Student: The target is a bacterial muconolactone isomerase domain-containing protein: MRKFLLVVVLLAGWGSVHSQTPMKPTCVLVSLTVKPEMRSKVAPVMQQEVTDTVQAYLDGKILQWYSRADGTGVVFLLNATSVEDAKGIMGALPLDKAGLVDLQFTPLAPLQPLKRLLGPKQ

The starting minibinder has 67 residues: SPDEAEASNPFGLFNFLMREYSKAELRKIMSSPEGRKWFADVINSYMKAYLKGEKVSPKEVAEKHQQ

Predicted structure:
Amino acid sequence: MRKFLLVVVLLAGWGSVHSQTPMKPTCVLVSLTVKPEMRSKVAPVMQQEVTDTVQAYLDGKILQWYSRADGTGVVFLLNATSVEDAKGIMGALPLDKAGLVDLQFTPLAPLQPLKRLLGPKQ
Amino acid sequence: SPDEAEASNPFGLFNFLMREYSKAELRKIMSSPEGRKWFADVINSYMKAYLKGEKVSPKEVAEKHQQ
């Protein structure tokens, strides 16, 4: 009885014109959470934090925000096209400058075109 | 109880602002010294209540400072 060896051939293809690229973000979702050990230090910063956040909203840098239902922080939707840009926006805010919070960044891409989602009209 | 009433938390201000004011209204408030003072007074009063453990809604604080 003979055994056949399976030979795995690795193909290093000549250059292809087509490569997949990740979608570029159109906005960035930021989850801001107060560090538990820093909670007592938040109140003195909050006047400037809310003031600067509202100003960033009026300047078009922040599109929306919501407090987290668990009371631990805020979720922002930022008008940013990269995590680096979003970090710049958040880094201007007092809570982040003071090191009181953890930030988590989720870059977002657009939904499919509305016409595809709705389907043909009539 | 804290679970049944609005519990003081420092981020309740953000939900209050989104719920109670349009962008145009916030721009009007922030464009004048009187509006900025009112805004700061509301924030400081709410944060003072938070530090004391008092249950005070941002809406109630804002109403105390309105003209």
């Amino acid at each position: 009885m003979r055994k056949f060896l399976l030979v795995v051939v690795l193909l290093a293809g000549w250059g292809s014109v087509h490569s997949q690229t990740p979608m570029k973000p159109t906005c960035v979702l930021v989850s801001l959470t107060v560090k538990p050990e820093m909670r007592s230090k938040v109140a003195p910063v909050m006047q400037q934090e809310v003031t600067d956040t509202v100003q960033a909203y009026l300047d078009g840098k922040i599109l929306q925000w919501y407090s987290r239902a668990d009371g631990t922080g805020v979720v922002f939707l930022l008008n940013a096209t990269s995590v680096e840009d979003a970090k710049g926006i958040m880094g201007a805010l007092p809570l982040d400058k003071a090191g009181l919070v953890d930030l988590q960044f989720t870059p977002l891409a657009p939904l499919q075109p509305l016409k595809r989602l709705l389907g043909p009209k009539q | 109880s804290p679970d049944e009433a609005e519990a003081s938390n420092p981020f309740g201000l953000f939900n209050f602002l989104m719920r109670e004011y349009s962008k145009a209204e916030l721009r009007k408030i922030m464009s004048s010294p009187e509006g900025r003072k009112w805004f700061a007074d509301v924030i400081n009063s709410y944060m003072k209540a938070y530090l004391k453990g008092e249950k005070v809604s941002p809406k109630e604080v804002a109403e105390k400072h309105q003209q």

Where do they meet?

Tutor: The target offers a largely hydrophobic surface, with helical residues including M46, V50, Y57 and L58 beside strand residues W65, S67 and V74. The binder covers it with a loop carrying F11 and with helices 2, 3 and 4. Nothing here is measured; structures and binding effects alike are model predictions. Each mutant is compared with its parent, the best design so far.

Student: What is the expected outcome of P10Y with A40Y?

Tutor: Binding is likely much impaired. Loop residue P10 only grazes target M46, whereas Y10 rests against it. In helix 4, Y40 keeps alanine's contact with target Q47, hydrogen-bonds to its backbone and reaches V50 and T51. However, binder F11 loses target V34, T72 and G73, so the added bulk may unseat the loop.

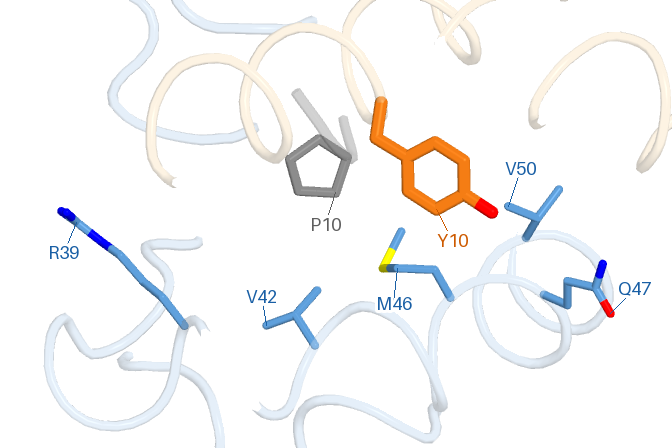
P10Y near target V42, M46 and Q47, with the old side chain gray, the new one orange and target residues blue. Each close-up shows one of several predicted models, with close polar atoms joined by dashes; the description keeps to bonds found in a majority of the models.

Student: Would F14N with M30W be a step backward?

Tutor: Yes, predicted binding worsens. F14 in helix 2 touches target V50, T53, W65 and V74, while asparagine keeps only W65, without the backbone hydrogen bond. In helix 3, W30 retains target L58 and adds T51, V54 and a hydrogen bond to Q55. Neither substitution can be blamed alone.

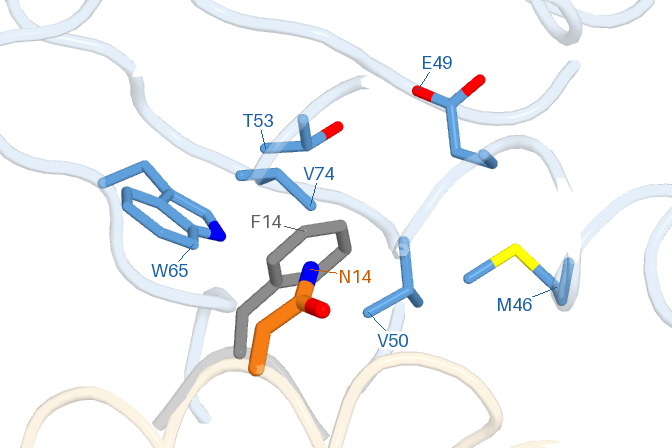
F14N beside target V50, T53, W65 and V74.

Student: How does the mutant with F11Y and L51A bind?

Tutor: More weakly than the parent, in the model. Y11 keeps target M46, V74 and L95 and gains L32, but loses V34, T72 and G73. A51 in helix 4 scarcely reaches target A43, which leucine covers. A hydroxyl in a greasy pocket or the shortened side chain could be responsible.

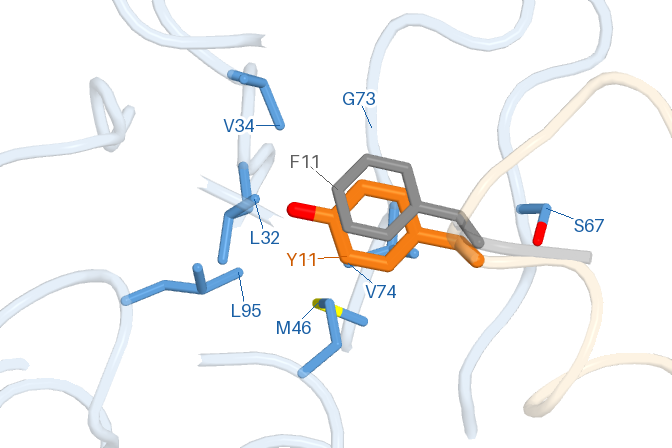
F11Y among target L32, V34, M46, V74 and L95.

Student: Should I prioritize F11I?

Tutor: No, expected binding falls. Isoleucine gains contact and a backbone hydrogen bond with target S67, but gives up V34, M46, T72 and L95. This shorter, branched side chain probably cannot fill the pocket as the ring does.

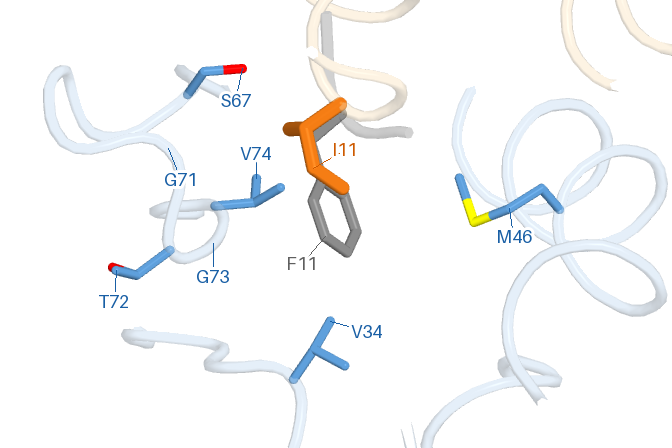
F11I with target V34, M46, S67 and V74.

Student: What is the forecast for F14S with R27E?

Tutor: Likely weaker binding than the parent's. S14 touches and hydrogen-bonds to target W65 but loses V50, T53 and V74. In helix 3, E27 still lies against target L58, though it cannot donate arginine's hydrogen bond to that backbone. Either loss might matter.

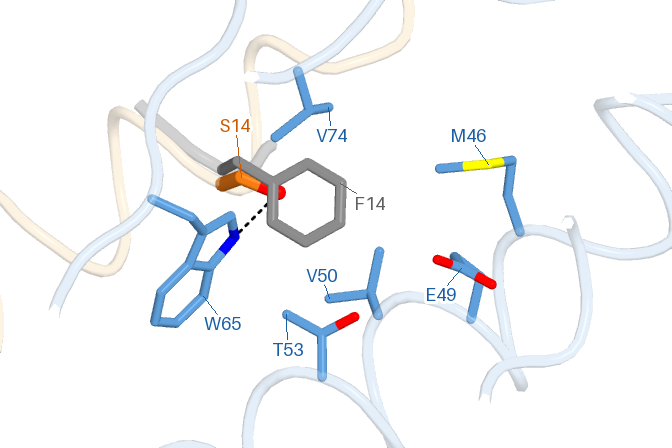
F14S near target V50, T53, W65 and V74.

Student: Would F14V with N44S set the binder back?

Tutor: Yes, modelled binding worsens. Valine preserves contact with target V50 and W65 but misses T53 and V74, while S44 in helix 4 nearly lets go of target Q47. Both side chains shrink, and their effects cannot be separated.

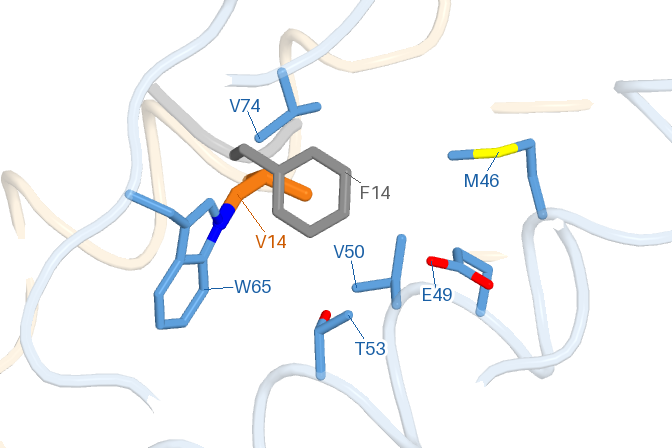
F14V facing target V50, T53 and W65.

Student: How does L13M compare with the parent?

Tutor: It is predicted to bind more tightly, and becomes the new parent. The contacts don't explain why. L13 in helix 2 touches target V50, whereas methionine has no lasting partner on the target. Hydrogen bonds from binder F14 to target W65 and from binder N15 to the target S67 backbone also disappear.

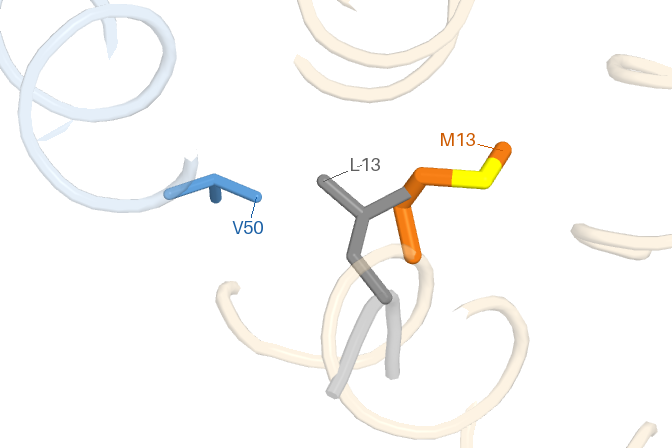
L13M next to target V50.

Student: Does M18Q deserve priority?

Tutor: Not particularly; predicted binding is about unchanged, so the parent stays. M18 in helix 2 lies against target Y57 and W65, and glutamine keeps only W65. Binder F11 regains target T72, and binder F14 its backbone hydrogen bond to W65, which may compensate.

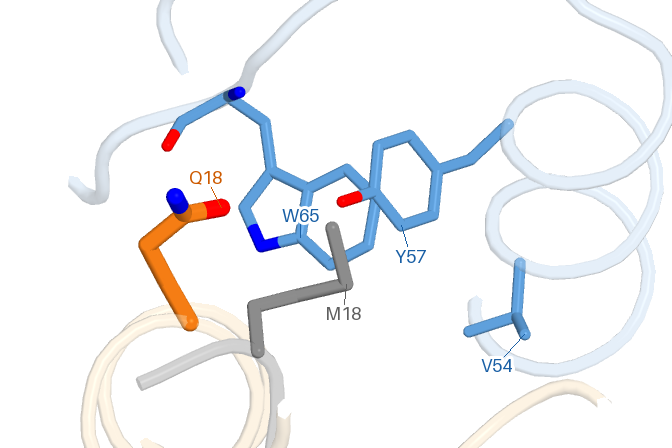
M18Q beside target V54, Y57 and W65.

Student: What should I expect from F11L with K23T?

Tutor: Likely a large loss of binding. L11 retains target M46 and G73 but loses L32, V34, V74 and L95. In helix 3, T23 still touches and hydrogen-bonds to target Y57, but lacks lysine's reach to L58. As with F11I, the pocket seems underfilled, although K23T may share the blame.

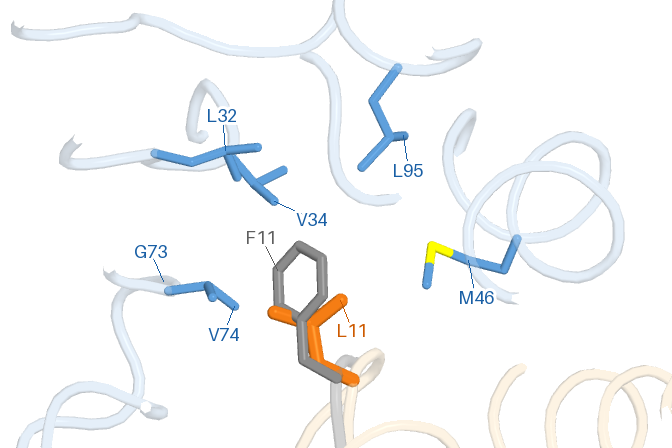
F11L among target L32, V34, M46, V74 and L95.

Student: Is M47A a step backward?

Tutor: Yes, a large one in the predictions. M47 in helix 4 spans target A43 and M46, while alanine reaches only A43. Since target M46 also borders binder F11, the long, flexible methionine may help seal that hydrophobic cluster from water.

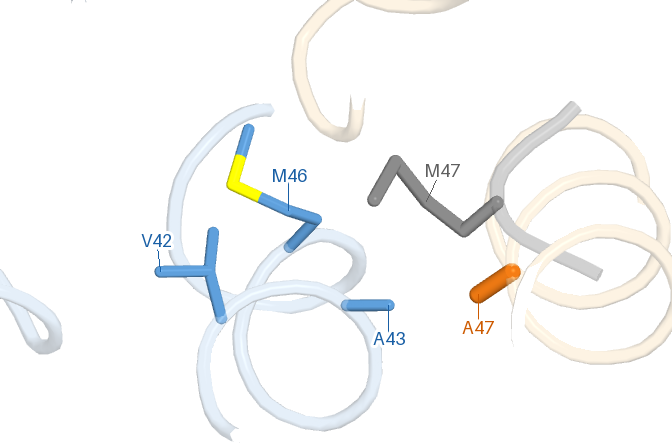
M47A near target V42, A43 and M46.

Student: How does the L51F mutant bind?

Tutor: Less tightly than the parent, by prediction. Both side chains rest on target A43, so the contacts offer no clear cause. The rigid ring may fit this spot less comfortably.

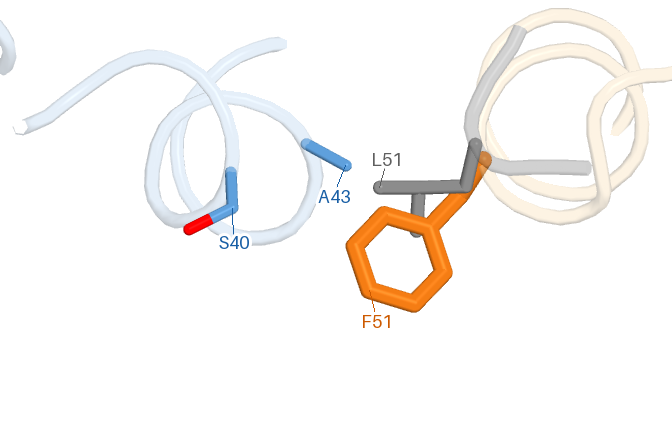
L51F beside target S40 and A43.

Student: Should I favor F14S on its own?

Tutor: There is no particular reason to; computed binding is about the same, and the parent stays. In this parent, F14 touches target M46, E49, V50, T53 and W65, while serine keeps only V50. The contacts don't explain this tolerance. It hints that R27E matters in the earlier pair, though that mutant also lacks L13M.

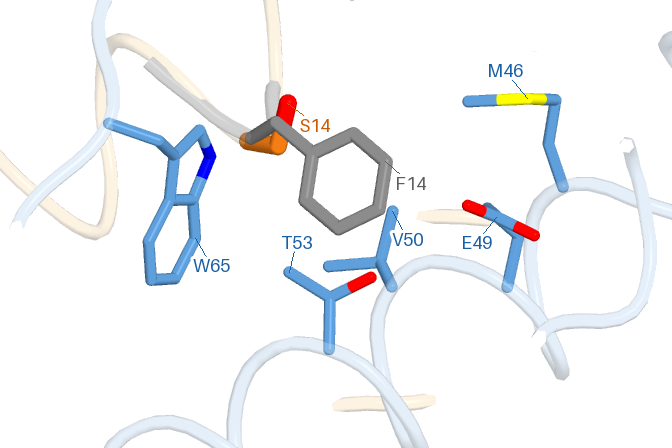
F14S with target M46, E49, V50, T53 and W65.

Student: What is the outlook for M18A with N44D?

Tutor: Binding is likely impaired. A18 keeps target W65 and loses Y57, while D44 touches target Q47 as asparagine does. M18Q loses Y57 without evident cost, so alanine's small size or aspartate's charge is a more plausible cause.

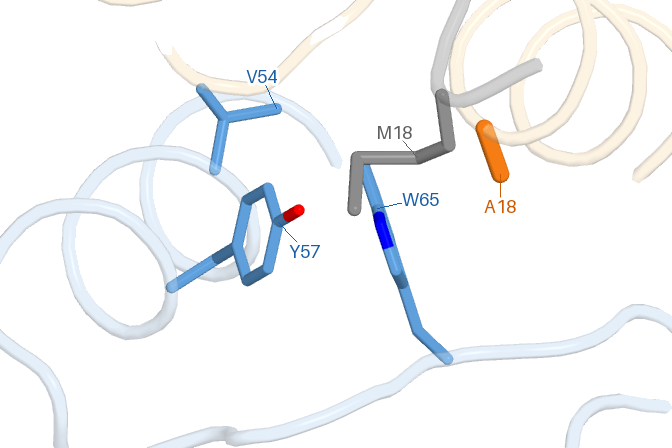
M18A near target V54, Y57 and W65.

Student: Would R27W lose ground?

Tutor: Yes, predicted binding worsens. Tryptophan still leans on target L58, but arginine's hydrogen bond to that backbone is gone. A slender, flexible donor may suit this end of the target helix better than a bulky ring.

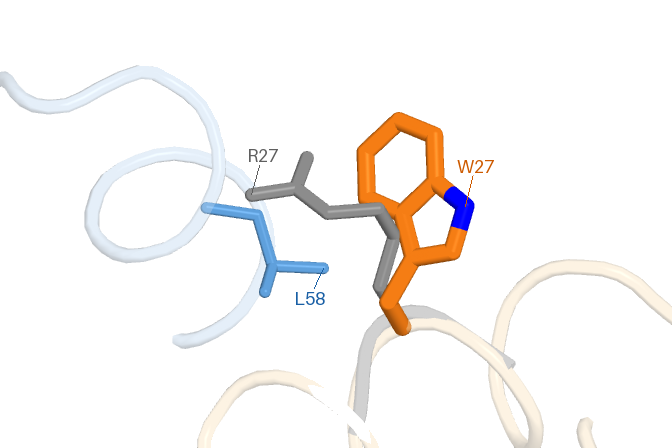
R27W next to target L58.

Student: How does F14D compare?

Tutor: It is expected to bind far more weakly. Aspartate keeps target V50 and W65 but loses M46, E49 and T53. Binder F11 also loses target L32, although binder N9 gains hydrogen bonds to target S67 and R68. Because serine is tolerated, charge is the likelier problem: a carboxylate would sit against hydrophobic groups and near the target's acidic E49.

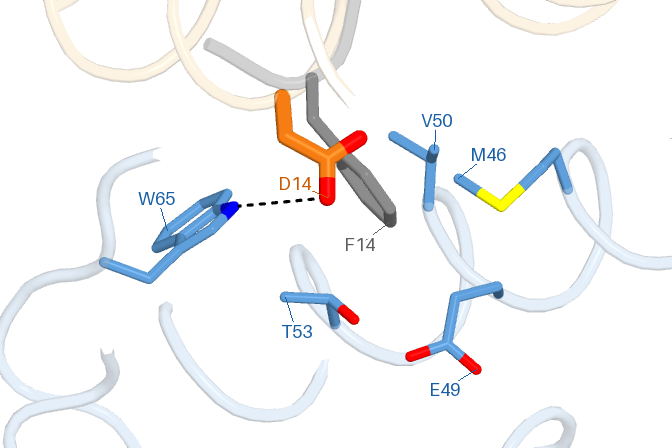
F14D facing target M46, E49, V50 and W65.

Student: Should I prioritize M18R with F39L?

Tutor: Yes, predicted binding rises, and both substitutions join L13M in the parent. R18 trades target Y57 for Y66, keeps W65, and hydrogen-bonds to Y66 and the W65 backbone. In helix 4, F39 covers target V50, T51 and V54, whereas leucine merely brushes T51; binder M30 now reaches V54. Arginine's long stem and polar tip plausibly suit the target strand, but neither substitution can take sole credit.

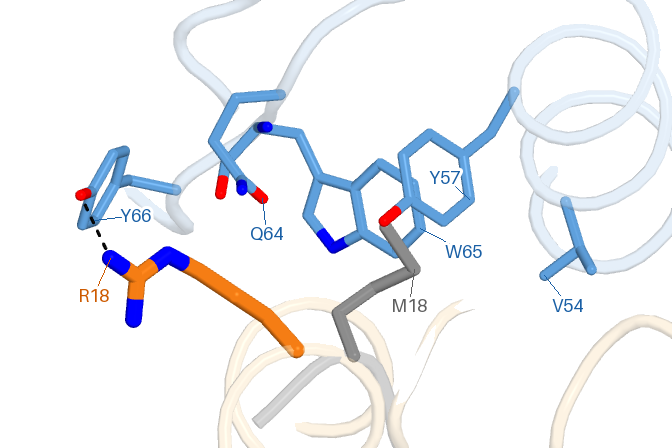
M18R among target Y57, Q64, W65 and Y66.

Student: What is the expected outcome of S8G?

Tutor: Likely improved binding, and it is carried forward. Neither residue at this loop position has a steady target contact. Binder N15, however, gains contact with target Y66 and hydrogen bonds to S67, while binder R18 loses its hydrogen bond to Y66 and binder F14 leaves target E49. Glycine's backbone freedom may let the neighboring helix settle differently.

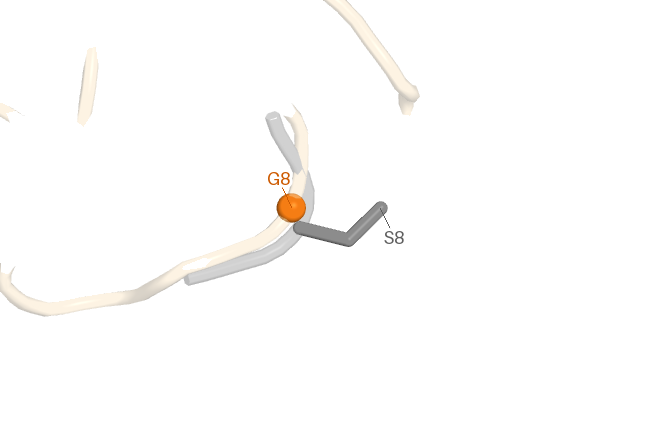
S8G, with no target residue close enough to be drawn.

Student: Which design ranks best overall?

Tutor: The one carrying S8G, L13M, M18R and F39L. It is predicted to bind far better than the starting design, and its interface is modelled with confidence.

Its sequence is: SPDEAEAGNPFGMFNFLRREYSKAELRKIMSSPEGRKWLADVINSYMKAYLKGEKVSPKEVAEKHQQ

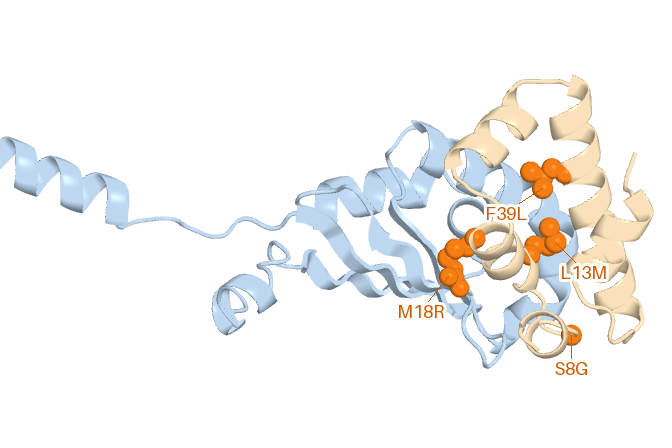
The final complex, with the target pale blue, the binder pale orange and side chains that differ from the start as orange spheres.

Student: What does this target want from a binder?

Tutor: The predictions favor phenylalanine at binder position 11, in the pocket of target V34, M46, V74 and L95, and a long hydrophobic side chain at binder position 47, over target A43 and M46. Along the target strand from W65 to S67, the best design offers hydrogen bonds from N15 and R18, the latter assessed only together with L39. Near target Y57 and L58, it keeps the long, basic K23 and R27. The predictions also favor binder G8 and M13, apparently for indirect reasons.

They argue against shrinking binder F11 or M47, placing aromatic rings at 27 or 51, or introducing tyrosines at 10 and 40 together. Binder position 14 accepts phenylalanine or, alongside M13, serine, but a negative charge there is strongly disfavored.